Biochemist: The target is a type II toxin-antitoxin system RelE family toxin from Mycobacteriales, and the binder is a nanobody. The surface at issue is one face of the toxin, where a helix meets neighbouring strands and loops. Every structure and ranking we discuss is the output of a prediction model, not a laboratory measurement. Residues are numbered straight along each chain, not by an antibody scheme.
Target: MGLAPDDPRYKIEYERSALAELKRVEPVSQRKAIADAIRDLRFEPRPDGCTKLSGRSGYRIRIGGYRVIYLIDDQADVVTVTMVGNRGAIYKRRN
Starting nanobody: QVQLQESGGGLVQAGGSLRLSCAASGNTVSVHAAGWYRQAPGKEREFVAAIFSYGNIKYADSVKGRFTISRDNAKNTVYLQMNSLKPEDTAVYYCASLSYGYWGQGTQVTVSS

Predicted complex (target, then binder):
């Protein structure tokens, strides 16, 4: 695990829709908490609280009432955020 | 701009304890994800402990059970409690912001046998 603070292993990319979803989160403090959790994935894309999605590619982490869905590409060292939403919205779109 | 300042280093006998502090200063910055690293003379800098914004914590195997990392968000400070210190823990200890990629200046810890 690469933990050099000025050279994290993974880069974060956002699908356009996921970035828009993040920007709409209120209040600002909740949006910041989600953004910080996403930024931590640069160092550890499979944190203790993550869930590997069943029946599809990707992972989920929870921040309060919100969920972040993302893909990990260990070959390219890229984490792609595909969805940001509250529990109900993510569940609906997941299925 | 974030400046990280370590404190709490010093000389201690083997078996003793020290608590290191890392305070973020400057304009306005929360210490989000932070870590402790150490470097002994002639050796590579090595990871010691990290606390992430999510709240999860990781330790190097060599310090598990002896060192504890913690964070005080109100003081914007990260701590490393070092217990049961050994001569091989002697090093300059660096705080780092994992969120922003900044290093502190380092604080010397010397453990005498």
């Amino acid at each position: 695990m690469g933990l050099a603070p000025d050279d994290p292993r993974y880069k974060i990319e956002y699908e356009r829709s996921a970035l828009a979803e993040l920007k709409r989160v209120e209040p600002v403090s909740q949006r910041k908490a989600i953004a910080d959790a996403i930024r931590d994935l640069r160092f550890e894309p499979r944190p203790d609280g993550c869930t590997k999605l069943s029946g599809r590619s990707g992972y989920r982490i929870r921040i309060g009432g919100y969920r972040v869905i993302y893909l990990i590409d260990d070959q390219a060292d890229v984490v792609t955020v595909t969805m940001v939403g509250n529990r109900g919205a993510i569940y609906k779109r997941r299925n | 701009q974030v400046q990280l300042q370590e404190s709490g280093g010093g000389l201690v006998q083997a078996g003793g304890s020290l608590r290191l502090s890392c305070a973020a200063s400057g304009n306005t910055v929360s210490v989000h994800a932070a870590g402790w690293y150490r470097q002994a003379p002639g050796k590579e800098r090595e990871f010691v402990a990290a606390i992430f914004s999510y709240g999860n914590i990781k330790y190097a195997d060599s310090v598990k059970g002896r060192f504890t990392i913690s964070r005080d968000n109100a003081k914007n400070t990260v701590y490393l409690q070092m217990n049961s210190l050994k001569p091989e823990d002697t090093a300059v200890y660096y705080c780092a912001s994992l969120s922003y990629g900044y290093w502190g200046q380092g604080t010397q810890v010397t453990v005498s046998s």
What does that surface offer a binder?

Structural biologist: A mixture. The helix and the residues just after it carry charge, with Lys32, Asp36, Arg39, Asp40, Arg42 and Glu44, but also Ala37 and Phe43. Leu3 and Pro5 in the N-terminal loop, Pro47 in another loop and Ile63 on a strand add nonpolar patches. The starting nanobody has no pose the model trusts, so it is the first incumbent without a reliable contact map.

Biochemist: The first mutation is V31L in CDR1, a slightly larger nonpolar side chain. Val31 has no dependable contact to lose. What happens?

Structural biologist: It ranks level with the incumbent, which stays. Leu31 has no trustworthy placement either, so the contacts cannot say why.

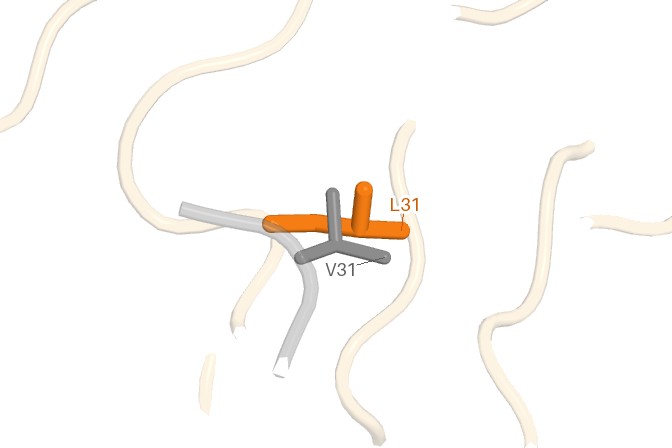
V31L in close-up, old side chain gray and new one orange, with no target residue (blue) close enough to be drawn. Only one of the repeated predictions is pictured each time, with dashes for its possible hydrogen bonds; the text follows the consensus of the predictions, so the two can differ.

Biochemist: Next is Y54R in CDR2, swapping an aromatic ring for a long, positively charged chain. Tyr54 also starts without a reliable placement. How does Arg54 fare?

Structural biologist: It ranks higher and becomes the incumbent. Arg54 now lies against the target's Ala37 and Ile61, and its side chain hydrogen-bonds to the backbone of Arg62. A long side chain with a polar end can plausibly do both jobs.

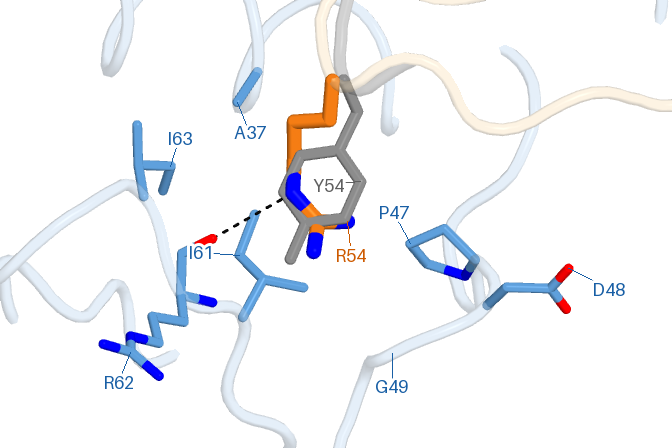
Y54R beside target residues Ala37, Ile61, Arg62 and Ile63.

Biochemist: In CDR3, Ala96 of the incumbent rests against the target's Pro5. A96S adds a hydroxyl there. Does it hold up?

Structural biologist: No, this one ranks lower, and the incumbent stays. The model no longer places residue 96 with confidence. The likely reason is that a polar group is less at home against proline than a plain methyl.

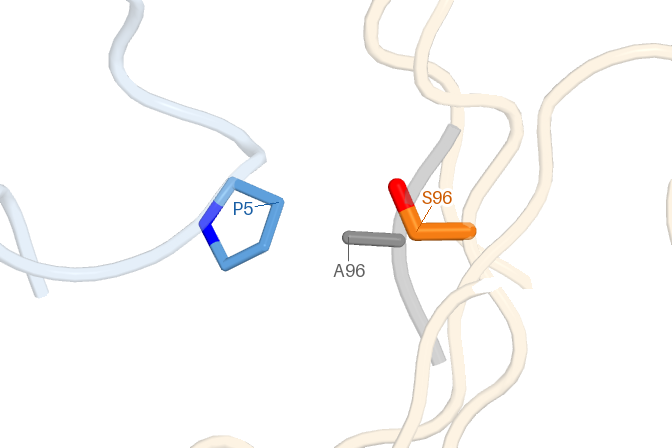
A96S beside the target's Pro5.

Biochemist: Two positions along, Leu98 nestles against Pro5 and Phe43, while its backbone hydrogen-bonds to Arg42. What does L98Y do?

Structural biologist: The ranking hardly moves, so Leu98 remains. Tyr98 keeps all those contacts, though the binder's Lys58 loses its packing against Leu3. An aromatic ring is probably nonpolar enough to replace leucine here.

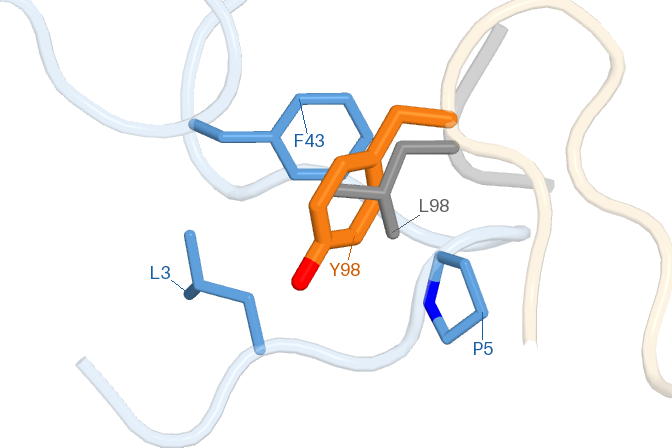
L98Y beside target residues Leu3, Pro5 and Phe43.

Biochemist: Back in CDR1, His32 only grazes the target's Asp36. H32S puts a small hydroxyl in place of the ring. Better or worse?

Structural biologist: Better: it ranks higher and is carried forward. Yet Ser32 meets Asp36 just as lightly, and a backbone hydrogen bond from the binder's Ser99 to Arg39 disappears. The contacts don't explain the gain.

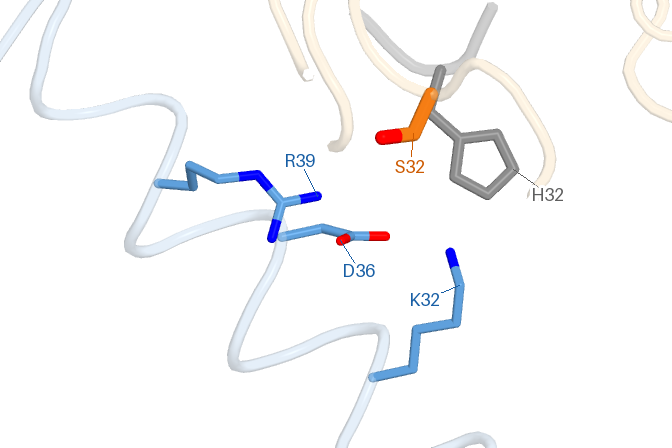
H32S beside target residues Lys32, Asp36 and Arg39.

Biochemist: On that new incumbent, V29S changes another CDR1 residue. Val29 has a glancing contact with the target's Lys32. What follows?

Structural biologist: Another step up in rank, so Ser29 joins the incumbent. It makes no lasting contact with the toxin, so the gain isn't visible at the interface. Perhaps a polar residue simply suits a spot that buries so little.

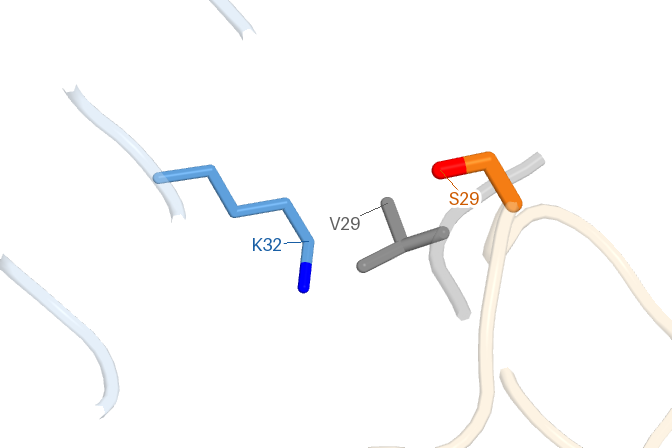
V29S beside the target's Lys32, with the old binder laid onto the new pose.

Biochemist: Now three mutations arrive together, S29N/L98A/Y100Q. Ser29 touches nothing lasting, Leu98 holds Pro5, Phe43 and Arg42 as before, and Tyr100 in CDR3 skims Lys32, Asp36 and Arg39. How does the set do?

Structural biologist: It ranks far lower, and the incumbent stays. None of the three new residues has a reliable placement. Cutting leucine back to alanine removes nonpolar bulk, which may contribute, but this round can't divide the blame.

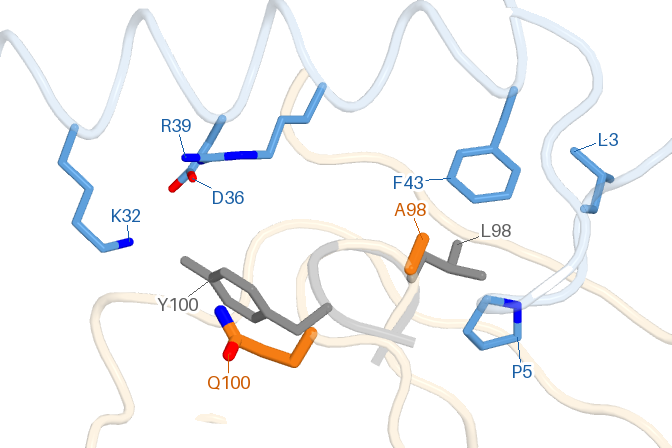
L98A and Y100Q beside target residues Pro5, Lys32, Asp36, Arg39 and Phe43.

Biochemist: Ser53 in CDR2 packs against Asp36 and hydrogen-bonds to Asp40 through both its backbone and its side chain. S53A removes only the hydroxyl. Is that enough to matter?

Structural biologist: It is; the variant ranks lower and is dropped. Ala53 keeps the packing and the backbone bond but not the side-chain one. Arg54 gains a hydrogen bond to the backbone of Asp48, which evidently doesn't compensate. Losing the hydroxyl's bond to Asp40 is the likely cost.

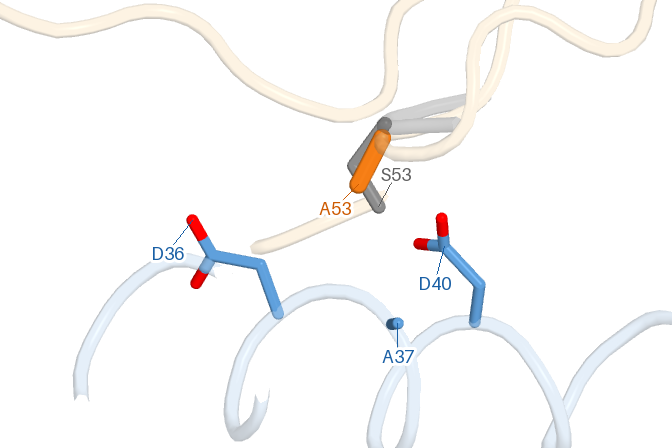
S53A beside target residues Asp36, Ala37 and Asp40.

Biochemist: A33S does the reverse in CDR1, adding a hydroxyl where Ala33 lightly meets Asp40. Does that pay?

Structural biologist: It ranks about even, so Ala33 stays. Ser33 does form a hydrogen bond to Asp40, but the predicted ranking doesn't reward it, and the contacts don't show why.

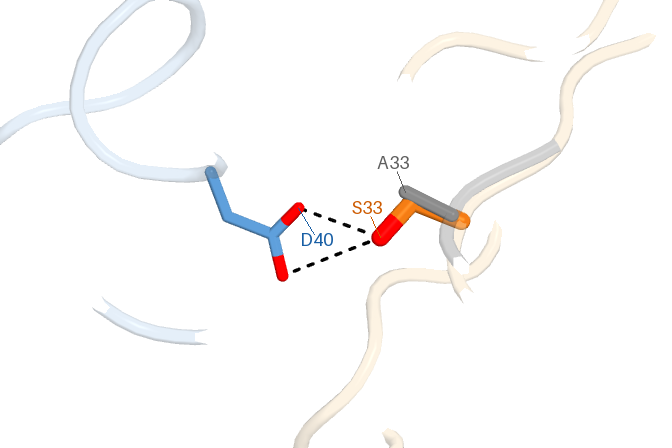
A33S beside the target's Asp40.

Biochemist: Then S97N in CDR3. Ser97 has a slight contact with Pro5, and asparagine is larger but still polar. What does the model make of it?

Structural biologist: It falls far down the ranking, and the incumbent holds. Asn97 has no lasting contact with the toxin. So large a drop seems out of proportion to the touch that is lost; the extra size may disturb the loop, but that is uncertain.

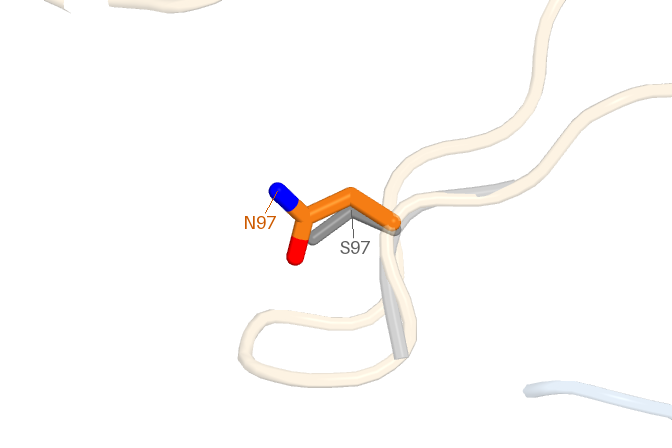
S97N in close-up, with no target residue near enough to be drawn.

Biochemist: Position 98 again, this time alone and with a charge: L98E. Leu98 still sits against Pro5 and Phe43, with its backbone bonded to Arg42. What becomes of that?

Structural biologist: The variant ranks far lower and is set aside. Glu98 has no dependable placement. A negative charge is probably a poor replacement for a nonpolar side chain between proline and phenylalanine, whereas the tyrosine tested earlier kept that packing.

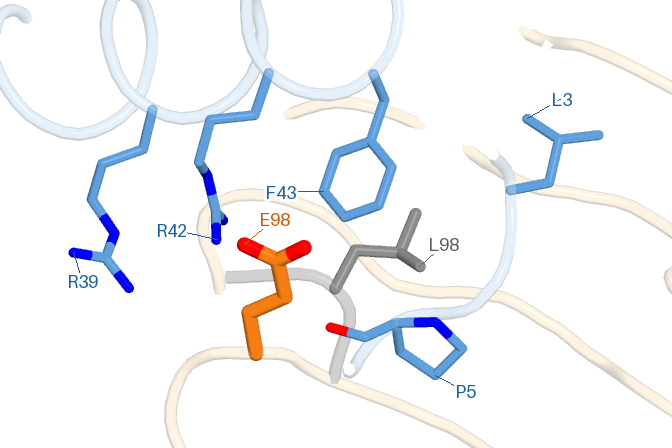
L98E, laid onto the earlier design's pose, beside target residues Pro5, Arg42 and Phe43.

Biochemist: Its neighbour Ser99 hydrogen-bonds to Arg42 through the backbone. S99Y leaves the backbone chemistry alone but adds a large ring. Can the loop take it?

Structural biologist: Apparently not: it ranks far lower, and Ser99 stays. The confident placement goes, and the bond to Arg42 with it. Bulk is the likely problem.

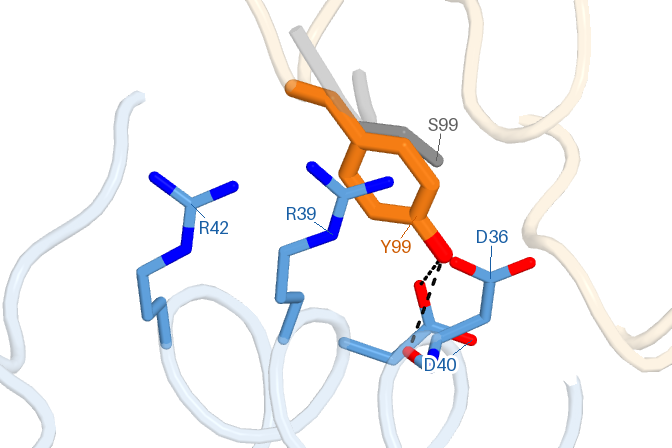
S99Y beside target residues Asp36, Arg39, Asp40 and Arg42.

Biochemist: S53G returns to the serine that bonds to Asp40 and packs against Asp36. Glycine has no side chain at all. How does it compare with the incumbent?

Structural biologist: Far lower, a heavier fall than alanine's at the same position. The model no longer places residue 53 reliably. Glycine lacks the hydroxyl, as alanine does, and also makes the backbone more flexible, which may explain the larger loss.

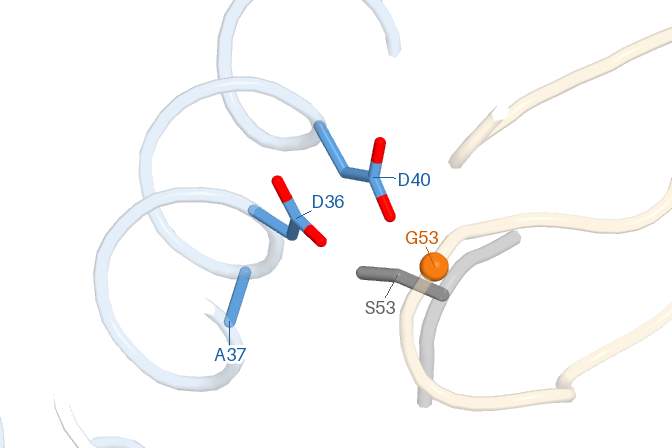
S53G beside target residues Asp36, Ala37 and Asp40.

Biochemist: S32Y restores an aromatic ring in CDR1. In the incumbent, the binder's Ser32 is now modelled with a hydrogen bond to Asp36. What does tyrosine do?

Structural biologist: It ranks lower, and Ser32 stays. Tyr32 lies against the target's Lys32 instead, and the bond to Asp36 is gone. That lost polar contact is a reasonable suspect.

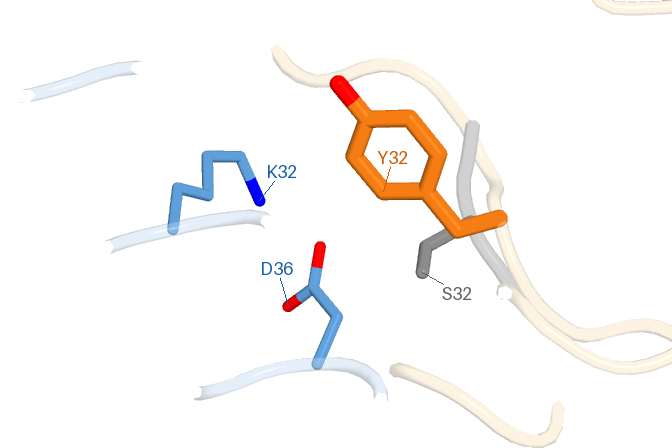
S32Y beside target residues Lys32 and Asp36.

Biochemist: Another combination, all in CDR2: R54L/N56Y/I57T. Arg54 packs on Ala37 and Ile61 and bonds to the backbone of Arg62, Asn56 brushes Pro47, and Ile57 has no lasting contact. Where does it land?

Structural biologist: Higher, so all three mutations enter the incumbent. Leu54 gives up the hydrogen bond but packs against Ala37 and Ile63; Tyr56 settles on Glu44 and Pro47; Thr57 still touches nothing steadily. Broader nonpolar packing may be the benefit, though credit can't be assigned to any one mutation.

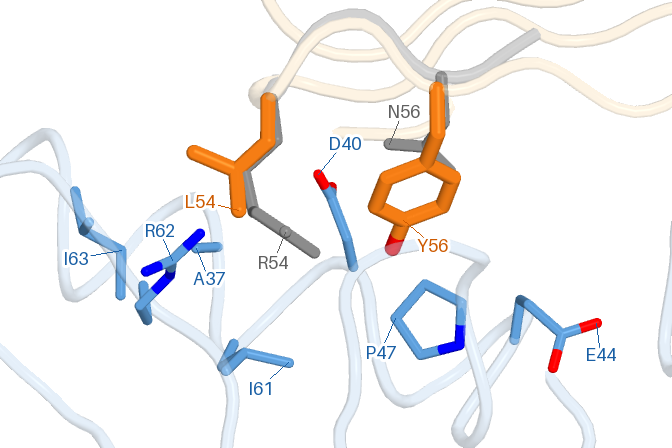
R54L and N56Y beside target residues Ala37, Glu44, Pro47 and Ile63.

Biochemist: Y56R then tests that new tyrosine by itself, trading its contacts with Glu44 and Pro47 for whatever an arginine can find. Result?

Structural biologist: It ranks lower, and Tyr56 stays. Arg56 shifts to Asp48, and Ser32 regains a hydrogen bond to Asp36, yet neither makes up the difference. An aromatic ring probably suits Pro47 better than a charged chain does.

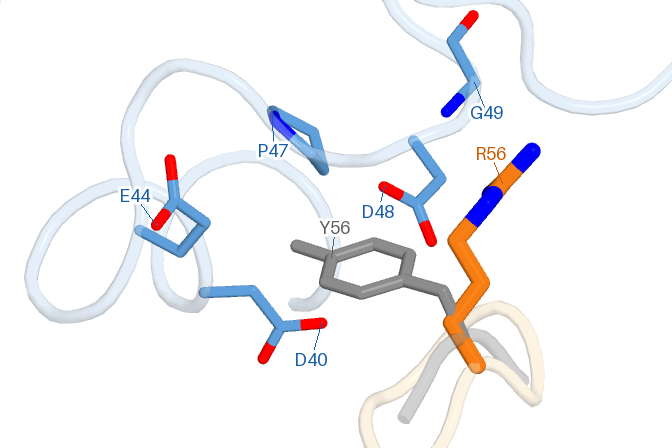
Y56R beside target residues Glu44, Pro47 and Asp48.

Biochemist: That was the last round. Which design stands, and how far has it come?

Structural biologist: The R54L/N56Y/I57T design, which also carries S29 and S32. It ranks far higher than the start, with a moderately confident predicted interface.
Final nanobody: QVQLQESGGGLVQAGGSLRLSCAASGNTSSVSAAGWYRQAPGKEREFVAAIFSLGYTKYADSVKGRFTISRDNAKNTVYLQMNSLKPEDTAVYYCASLSYGYWGQGTQVTVSS

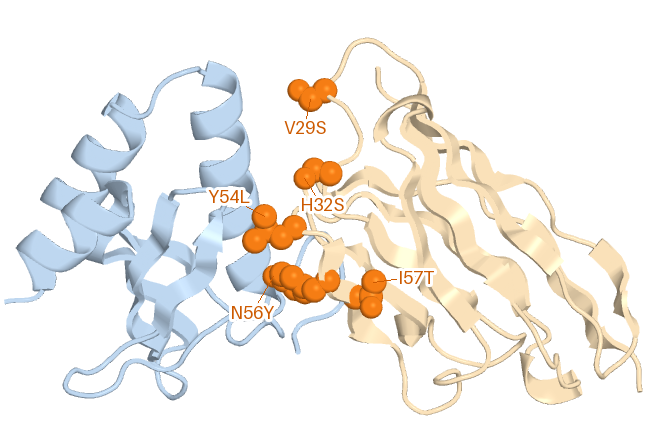
The whole final complex, target pale blue and binder pale orange, with side chains that differ from the start as orange spheres.

Biochemist: So what does this target want from a binder?

Structural biologist: The predictions favor a nonpolar core with polar contacts around it. In CDR3, position 98 needs a sizeable nonpolar or aromatic side chain against Pro5 and Phe43; leucine and tyrosine rank alike, and glutamate fails badly. Position 96 prefers a small, plain alanine on Pro5, and serines 97 and 99 are best left small. The framework's Tyr37, Phe47 and Trp103 add packing around Leu3 and Pro5.

In CDR2, Ser53 should keep its hydroxyl for Asp40, and glycine is the one to avoid most. Tyrosine beats arginine at 56, next to Pro47, while Lys58 forms a salt bridge with Glu44. At 54, arginine improves on tyrosine; leucine may be better still, but it arrived with other mutations. In CDR1, serine outranks both histidine and tyrosine at 32, and serine outranks valine at 29, for reasons the contacts leave open. A new hydrogen bond alone is no guarantee, as A33S shows. All of this is a guide to what the model prefers; whether any of these designs binds is still unknown.